The target was a gamma-glutamylcyclotransferase AIG2-like domain-containing protein from Pseudomonadota.

Target sequence: MNYFAYGSNMSLARLKNRVPSAQRLGIFYLEAHDLRFHKASKDGSAKCDAFYTGDDCRIYGCLFDIAEEEKALLDQYEGLGIGYAEKQVQLLNDKQESIPAFTYCALLVNELLLPYDWYLQHVLVGAKEAQLPESYICRLESINTWEDPLAERAQKERAIHRQPS

Starting minibinder sequence: SLDNDLMMFLFTKELQKKFSKEEFPEYQKYLPKLVHAIEEQDKEFLDTVSPKILAKLFEVLYDVMEKNGYEKLEFYKNLKEMFKEFLKRN

A model of the two together, with the target as the first chain:
Amino acid sequence: MNYFAYGSNMSLARLKNRVPSAQRLGIFYLEAHDLRFHKASKDGSAKCDAFYTGDDCRIYGCLFDIAEEEKALLDQYEGLGIGYAEKQVQLLNDKQESIPAFTYCALLVNELLLPYDWYLQHVLVGAKEAQLPESYICRLESINTWEDPLAERAQKERAIHRQPS
Amino acid sequence: SLDNDLMMFLFTKELQKKFSKEEFPEYQKYLPKLVHAIEEQDKEFLDTVSPKILAKLFEVLYDVMEKNGYEKLEFYKNLKEMFKEFLKRN
Repeated sequence: MNYFAYGSNMSLARLKNRVPSAQRLGIFYLEAHDLRFHKASKDGSAKCDAFYTGDDCRIYGCLFDIAEEEKALLDQYEGLGIGYAEKQVQLLNDKQESIPAFTYCALLVNELLLPYDWYLQHVLVGAKEAQLPESYICRLESINTWEDPLAERAQKERAIHRQPS
Repeated sequence: SLDNDLMMFLFTKELQKKFSKEEFPEYQKYLPKLVHAIEEQDKEFLDTVSPKILAKLFEVLYDVMEKNGYEKLEFYKNLKEMFKEFLKRN
């Protein structure tokens, strides 16, 4: 199944922990949407949303192939029907090739929240791994964050990217 | 059972109703810590935060849980035990 990840699931290490079959297929973008950090989460912070604007905004992300039998696992991790809703989208690449995929868009929105620094790190690691446009990565690097009040959680989340080379 | 994203969302919305935009970030900072301490029954947490802040946070948690009819959830039982301990210490 074609899955569009534009947030922390762009990190292959993080995504495979939830969906072992995941394989990155390439860079794509979603037109008429803007990346927002306003989805309310159980940890008290904001997560990514593909916010529909209807204008010339776009969101860059990764297309993944996932096994159909693992779709329900991903839905469960995303809190389908509560935190996020599923959305069928048409993606484009830099060759203007179009491909259908599913993605997740926020249901629980709170504009006063910020992402935790470790969450933005997951997004940045995935964006750099996929080699998203440099200007887009610079925008991500400028996002304001909160420090996670639970230091043990922050340490655990940051440790996902500590791998021997 | 109650989805944890929804529960935290409701707690955060109640904080936003009770506090100004300028005050909200300080209370929101402690809210995830108190929720975690309630889940783990970490009573020592209660000595690490101002009793005034904790009293307001407990009020928010009770208001949300009772307004939405969540009194049967394990979290509500844990909330009551932690609040009894808070009252004992203060």

Every structure and outcome described here reflects a computed prediction of the interface, and none was measured in a laboratory.

The first variant carried F9I, and its predicted effect was strongly negative. In the binder's first helix, F9 had rested against target A40 and L108. Isoleucine still reached both and added target S41, but neighbouring contacts rearranged, and binder D5 lost its salt bridge to target K39. The shorter, branched side chain may have seated the helix differently from the flat aromatic ring. The starting design remained the parent.

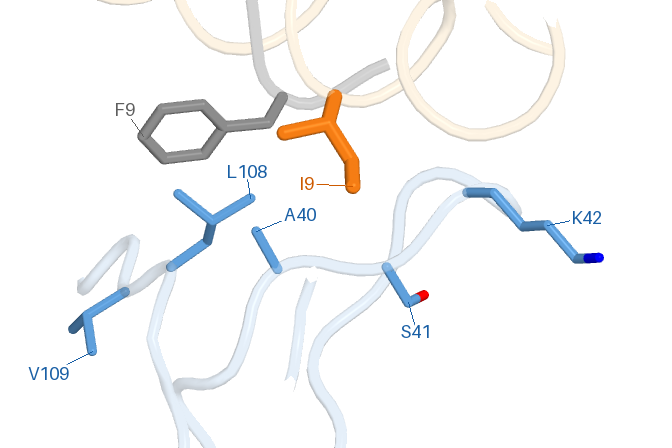
F9I near target A40, S41, K42, L108 and V109, with the old side chain gray, the new one orange and target residues blue. Dashes in these pictures mark polar contacts in a single prediction; only those that persist from model to model count as bonds in the text.

D5E+M8F, both in the first helix, also had a large negative predicted effect. In the parent, D5 paired with target K39, lay against S41 and hydrogen-bonded to the K42 backbone, while binder M8 met target K42 and G44. The variant could not be placed reliably on the target. A longer acid might have spoiled the polar geometry, or a rigid ring might not have fitted where flexible methionine did, but the swaps were not tested apart.

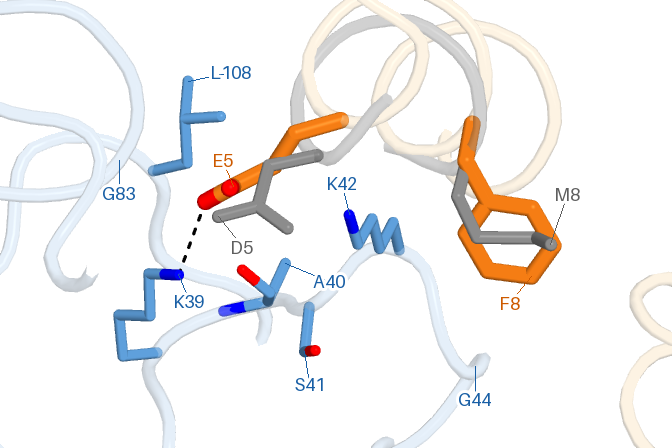
D5E+M8F with target K39, A40, S41, K42, G44, G83 and L108.

For Q16R+K33S, the predicted effect was sharply negative. Q16, in the first helix, had hydrogen-bonded to target N110 and touched L112, and K33, in the second, had leaned on target P149. No dependable binding arrangement emerged for the variant. Loss of the glutamine amide is one plausible cause, although the shorter side chain at position 33 may have contributed.

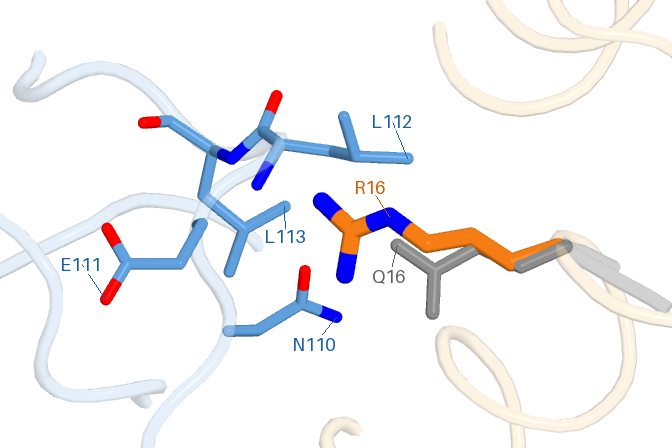
Q16R, overlaid on the parent's pose, with target N110, E111, L112 and L113.

The single swap D3T had a strongly positive predicted effect. In the binder's N-terminal loop, D3 had lain against target I82, whereas threonine only grazed target K42. Binder N4 loosened its contact with K42, but binder D5, L6 and K33 gained contacts with target G83, L108 and L150, respectively. Removing the loop's carboxylate perhaps let the helices settle better, since threonine itself did little at the interface. This variant became the parent.

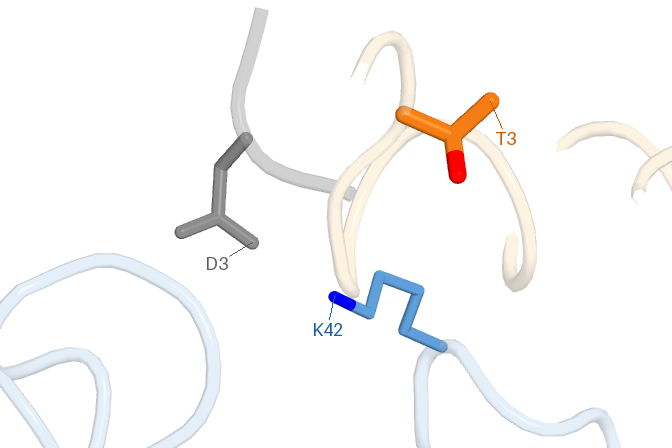
D3T beside target K42, with the earlier binder superimposed on the new pose.

Combining N4D+Q16H+N78R gave a markedly negative prediction. H16 stayed against target L112 but lacked glutamine's hydrogen bond to N110. Loop position 4 remained at the fringe of target K42, position 78 in the fifth helix had no lasting target contact with either side chain, and binder D5 lost touch with target G83. The missing hydrogen bond is a reasonable suspect, though it was not isolated from the other changes.

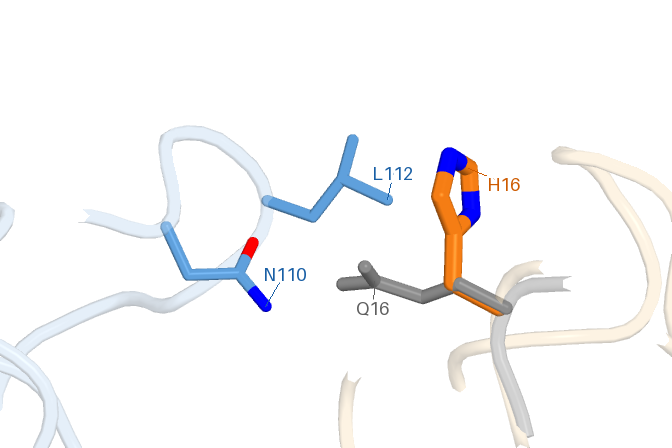
Q16H with target N110 and L112.

The predicted effect of S1W+P32M was heavily negative. The binder's terminal S1 had only brushed target K42, and P32 in the second helix had sat against target P149. Both swaps added bulk, which may have been hard to accommodate, but the variant's position was too uncertain for its contacts to explain the result.

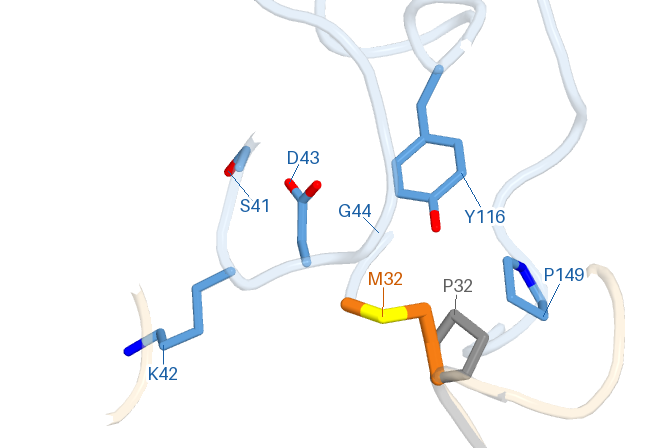
P32M, overlaid on the parent's pose, with target S41, K42, D43, G44, Y116 and P149.

D5S+K29A likewise came out strongly negative in the prediction, leaving no trustworthy model of the complex. Binder K29, in the second helix, had made only glancing contact with target P149, whereas binder D5 had engaged target K39, S41, G83 and the K42 backbone. Serine is uncharged and cannot form the salt bridge, so D5S seems the likelier cause, although K29A cannot be excluded.

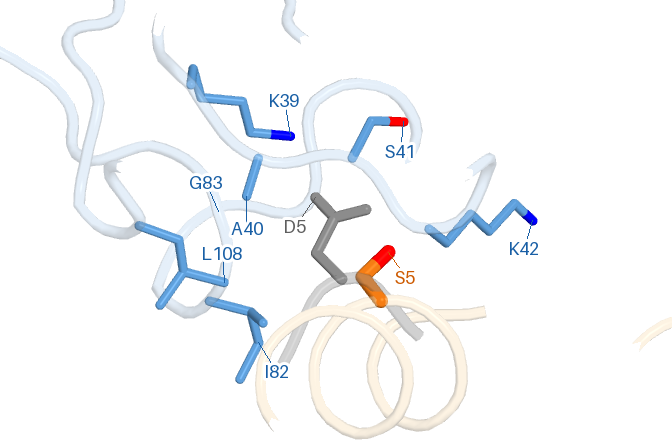
D5S among target K39, A40, S41, K42, I82, G83 and L108.

With S1F+K29G, the predicted effect was again large and negative. Binder S1 and K29 had merely skimmed target K42 and P149, respectively, yet the variant had no well-defined placement. Such marginal contacts do not explain the loss. Glycine may have destabilized the second helix, or an aromatic N-terminus may have been unfavourable.

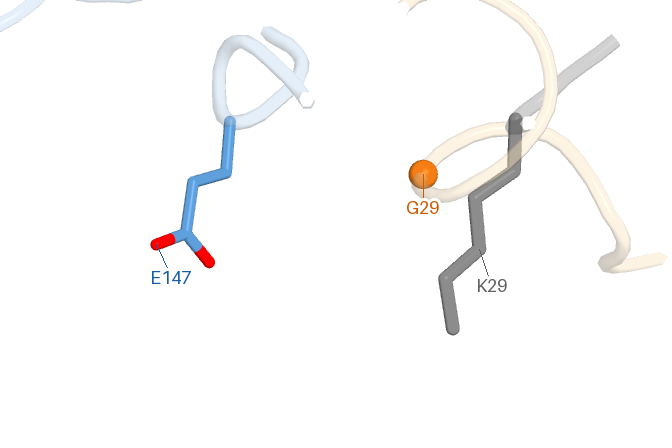
K29G, overlaid on the parent's pose, with target E147.

T3I+K52E had a positive predicted effect. Isoleucine at loop position 3 made fuller contact with target K42 than threonine had, plausibly because a nonpolar side chain suits the hydrocarbon stem of lysine. Position 52, in the binder's fourth helix, formed no persistent target contact before or after, but its charge reversal could have acted indirectly. Both swaps were carried forward in the new parent.

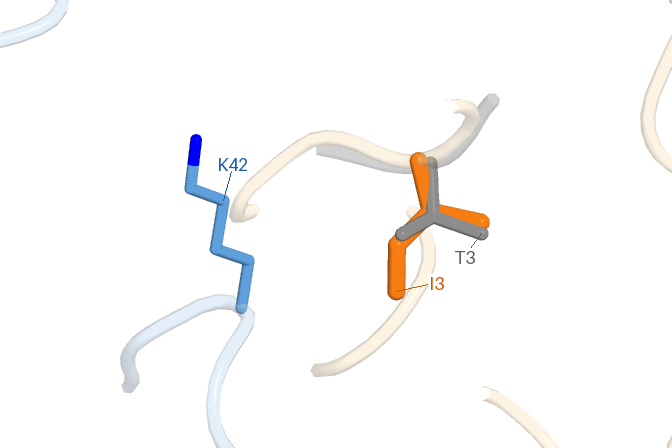
T3I beside target K42.

The prediction for F19V+P32V+F83Y was positive as well. V32 kept proline's contact with target P149 and extended to L150. Earlier in the second helix, binder F24 gained contacts with target L112 and L113, and binder P25 with target W146. Neither loop position 19 nor position 83 in the fifth helix engaged the target consistently. Valine offers a compact nonpolar surface and restores the backbone NH that proline lacks, which may have helped seat the helix, but the gain belongs to the three swaps together. This variant became the parent.

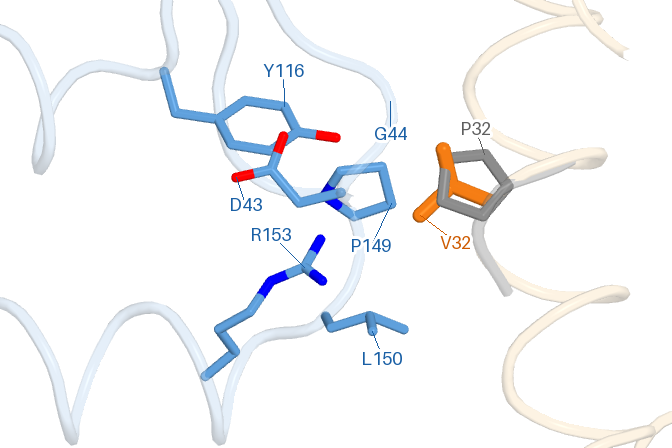
P32V with target D43, G44, Y116, P149, L150 and R153.

P25M was roughly neutral in its predicted effect. Methionine lay against target W146 just as proline had, suggesting that either nonpolar side chain could serve beside the indole ring at this end of the second helix. The parent kept P25.

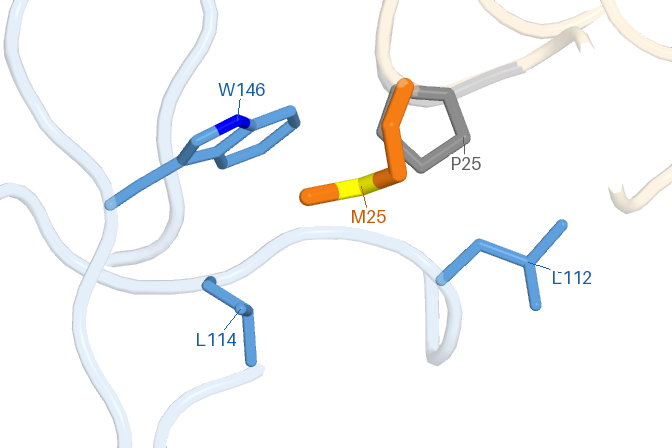
P25M with target L112, L114 and W146.

K29W also left the prediction about unchanged. Lysine had rested on target P149, and tryptophan spread across E147, D148 and P149. Binder K33 gained a hydrogen bond to the target P149 backbone, while binder P25 lost contact with target W146. These changes may have offset one another, or broader coverage of this target loop may have been worth little. The swap was not retained.

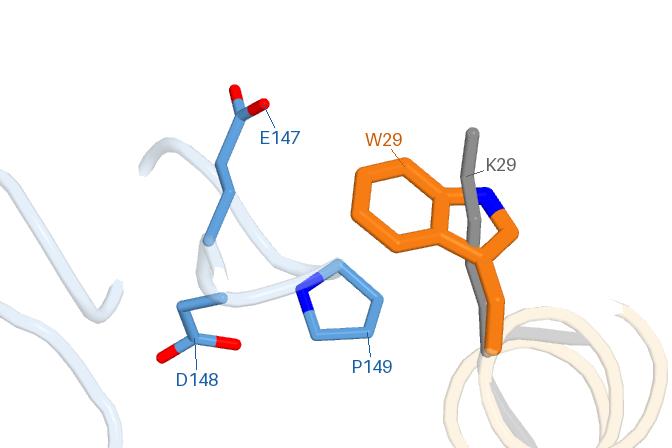
K29W with target E147, D148 and P149.

A large negative predicted effect followed from V32D. Valine had nestled against target P149 and L150, and with aspartate the binder could no longer be positioned with any certainty. A carboxylate is costly to strip of water beside nonpolar side chains, and nearby target D43 might also have repelled it. As a lone swap, it showed directly that the prediction was sensitive to binder position 32.

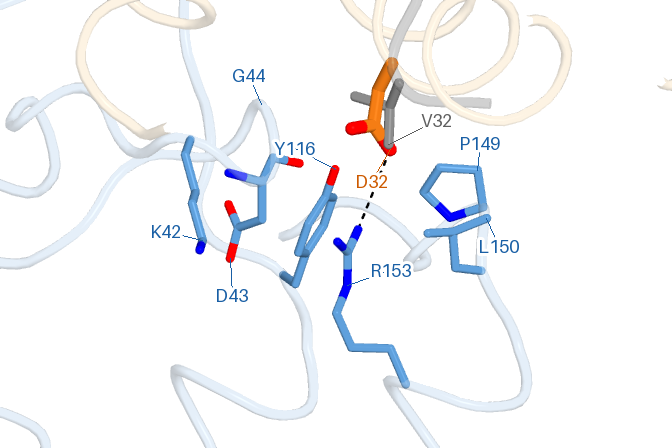
V32D among target K42, D43, G44, Y116, P149, L150 and R153.

The predicted effect of K33T was negligible. In the second helix, threonine preserved lysine's contact with target P149 and added L150. The long, charged side chain therefore appeared dispensable here, but replacing it brought no advantage, and the parent stayed as it was.

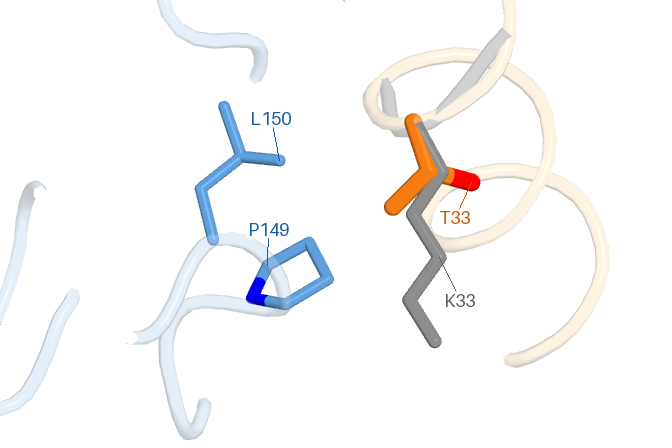
K33T with target P149 and L150.

K29R+V32T made little predicted difference. R29 remained on target P149 and hydrogen-bonded to the E147 backbone, while T32 held target P149 but gave up L150. Binder I3 also regained its contact with target K42, which had faded in the parent. Threonine is uncharged and shaped much like valine, which may explain why it was tolerated where aspartate was not, although R29 could have masked a cost. Neither swap was kept.

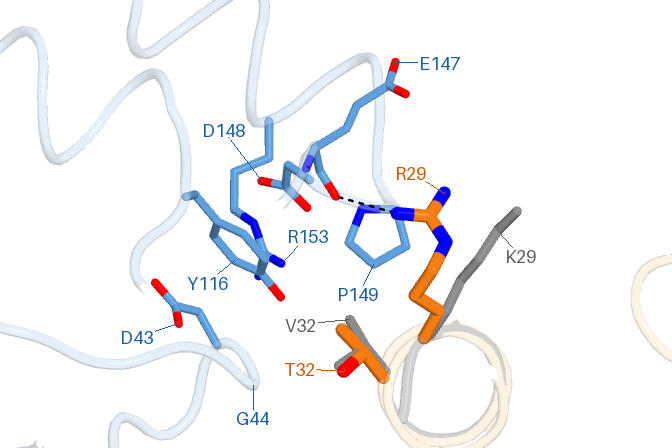
K29R+V32T with target D43, G44, Y116, E147, D148, P149 and R153.

For Q28M+N90Q, the predicted effect was essentially neutral. Q28, in the second helix, had hydrogen-bonded to the backbone of target G44 and touched W146. Methionine contacted both without the hydrogen bond, and binder P25 slipped away from target W146. The binder's C-terminal position 90 had no stable target contact in either form. Nonpolar contact apparently could stand in for the polar link at position 28, but the parent was not replaced.

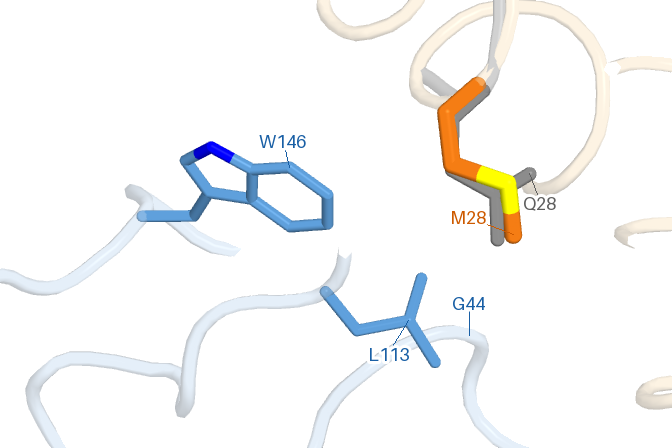
Q28M with target G44, L113 and W146.

The best design overall was the parent established by F19V+P32V+F83Y. It differed from the start by D3I+F19V+P32V+K52E+F83Y, whose combined predicted effect was strongly positive, and its interface was modelled with confidence.

Final sequence: SLINDLMMFLFTKELQKKVSKEEFPEYQKYLVKLVHAIEEQDKEFLDTVSPEILAKLFEVLYDVMEKNGYEKLEFYKNLKEMYKEFLKRN

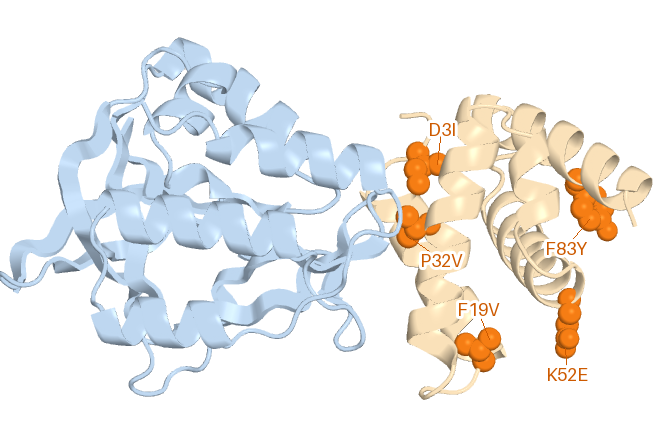
The whole final complex, with the target pale blue, the binder pale orange and side chains that differ from the start as orange spheres.

Against this target, the predictions favoured an interface carried by two binder helices. In the first, they favoured aspartate at position 5 for target K39 and the K42 backbone, phenylalanine at 9 against target A40 and L108, and glutamine at 16 for target N110 and L112, with binder L6 and M8 supplying nonpolar contact. Of these, only F9 was tested alone. In the preceding loop, uncharged threonine or isoleucine at position 3 was preferred to aspartate.

In the second helix, the favoured design set F24 against target L112 and L113, P25 and Q28 against target W146, and H36 against target L150. Binder position 32, facing target P149 and L150, suited a compact, uncharged side chain such as valine. Positions 25, 28, 29 and 33 each accepted a quite different residue, and extra contacts there brought no predicted gain. The predictions argued against isoleucine at 9 and aspartate at 32. Less certainly, because the swaps came in combinations, they also argued against altering D5, M8 or Q16, placing an aromatic residue at position 1 or methionine at 32, and trimming position 29 to alanine or glycine.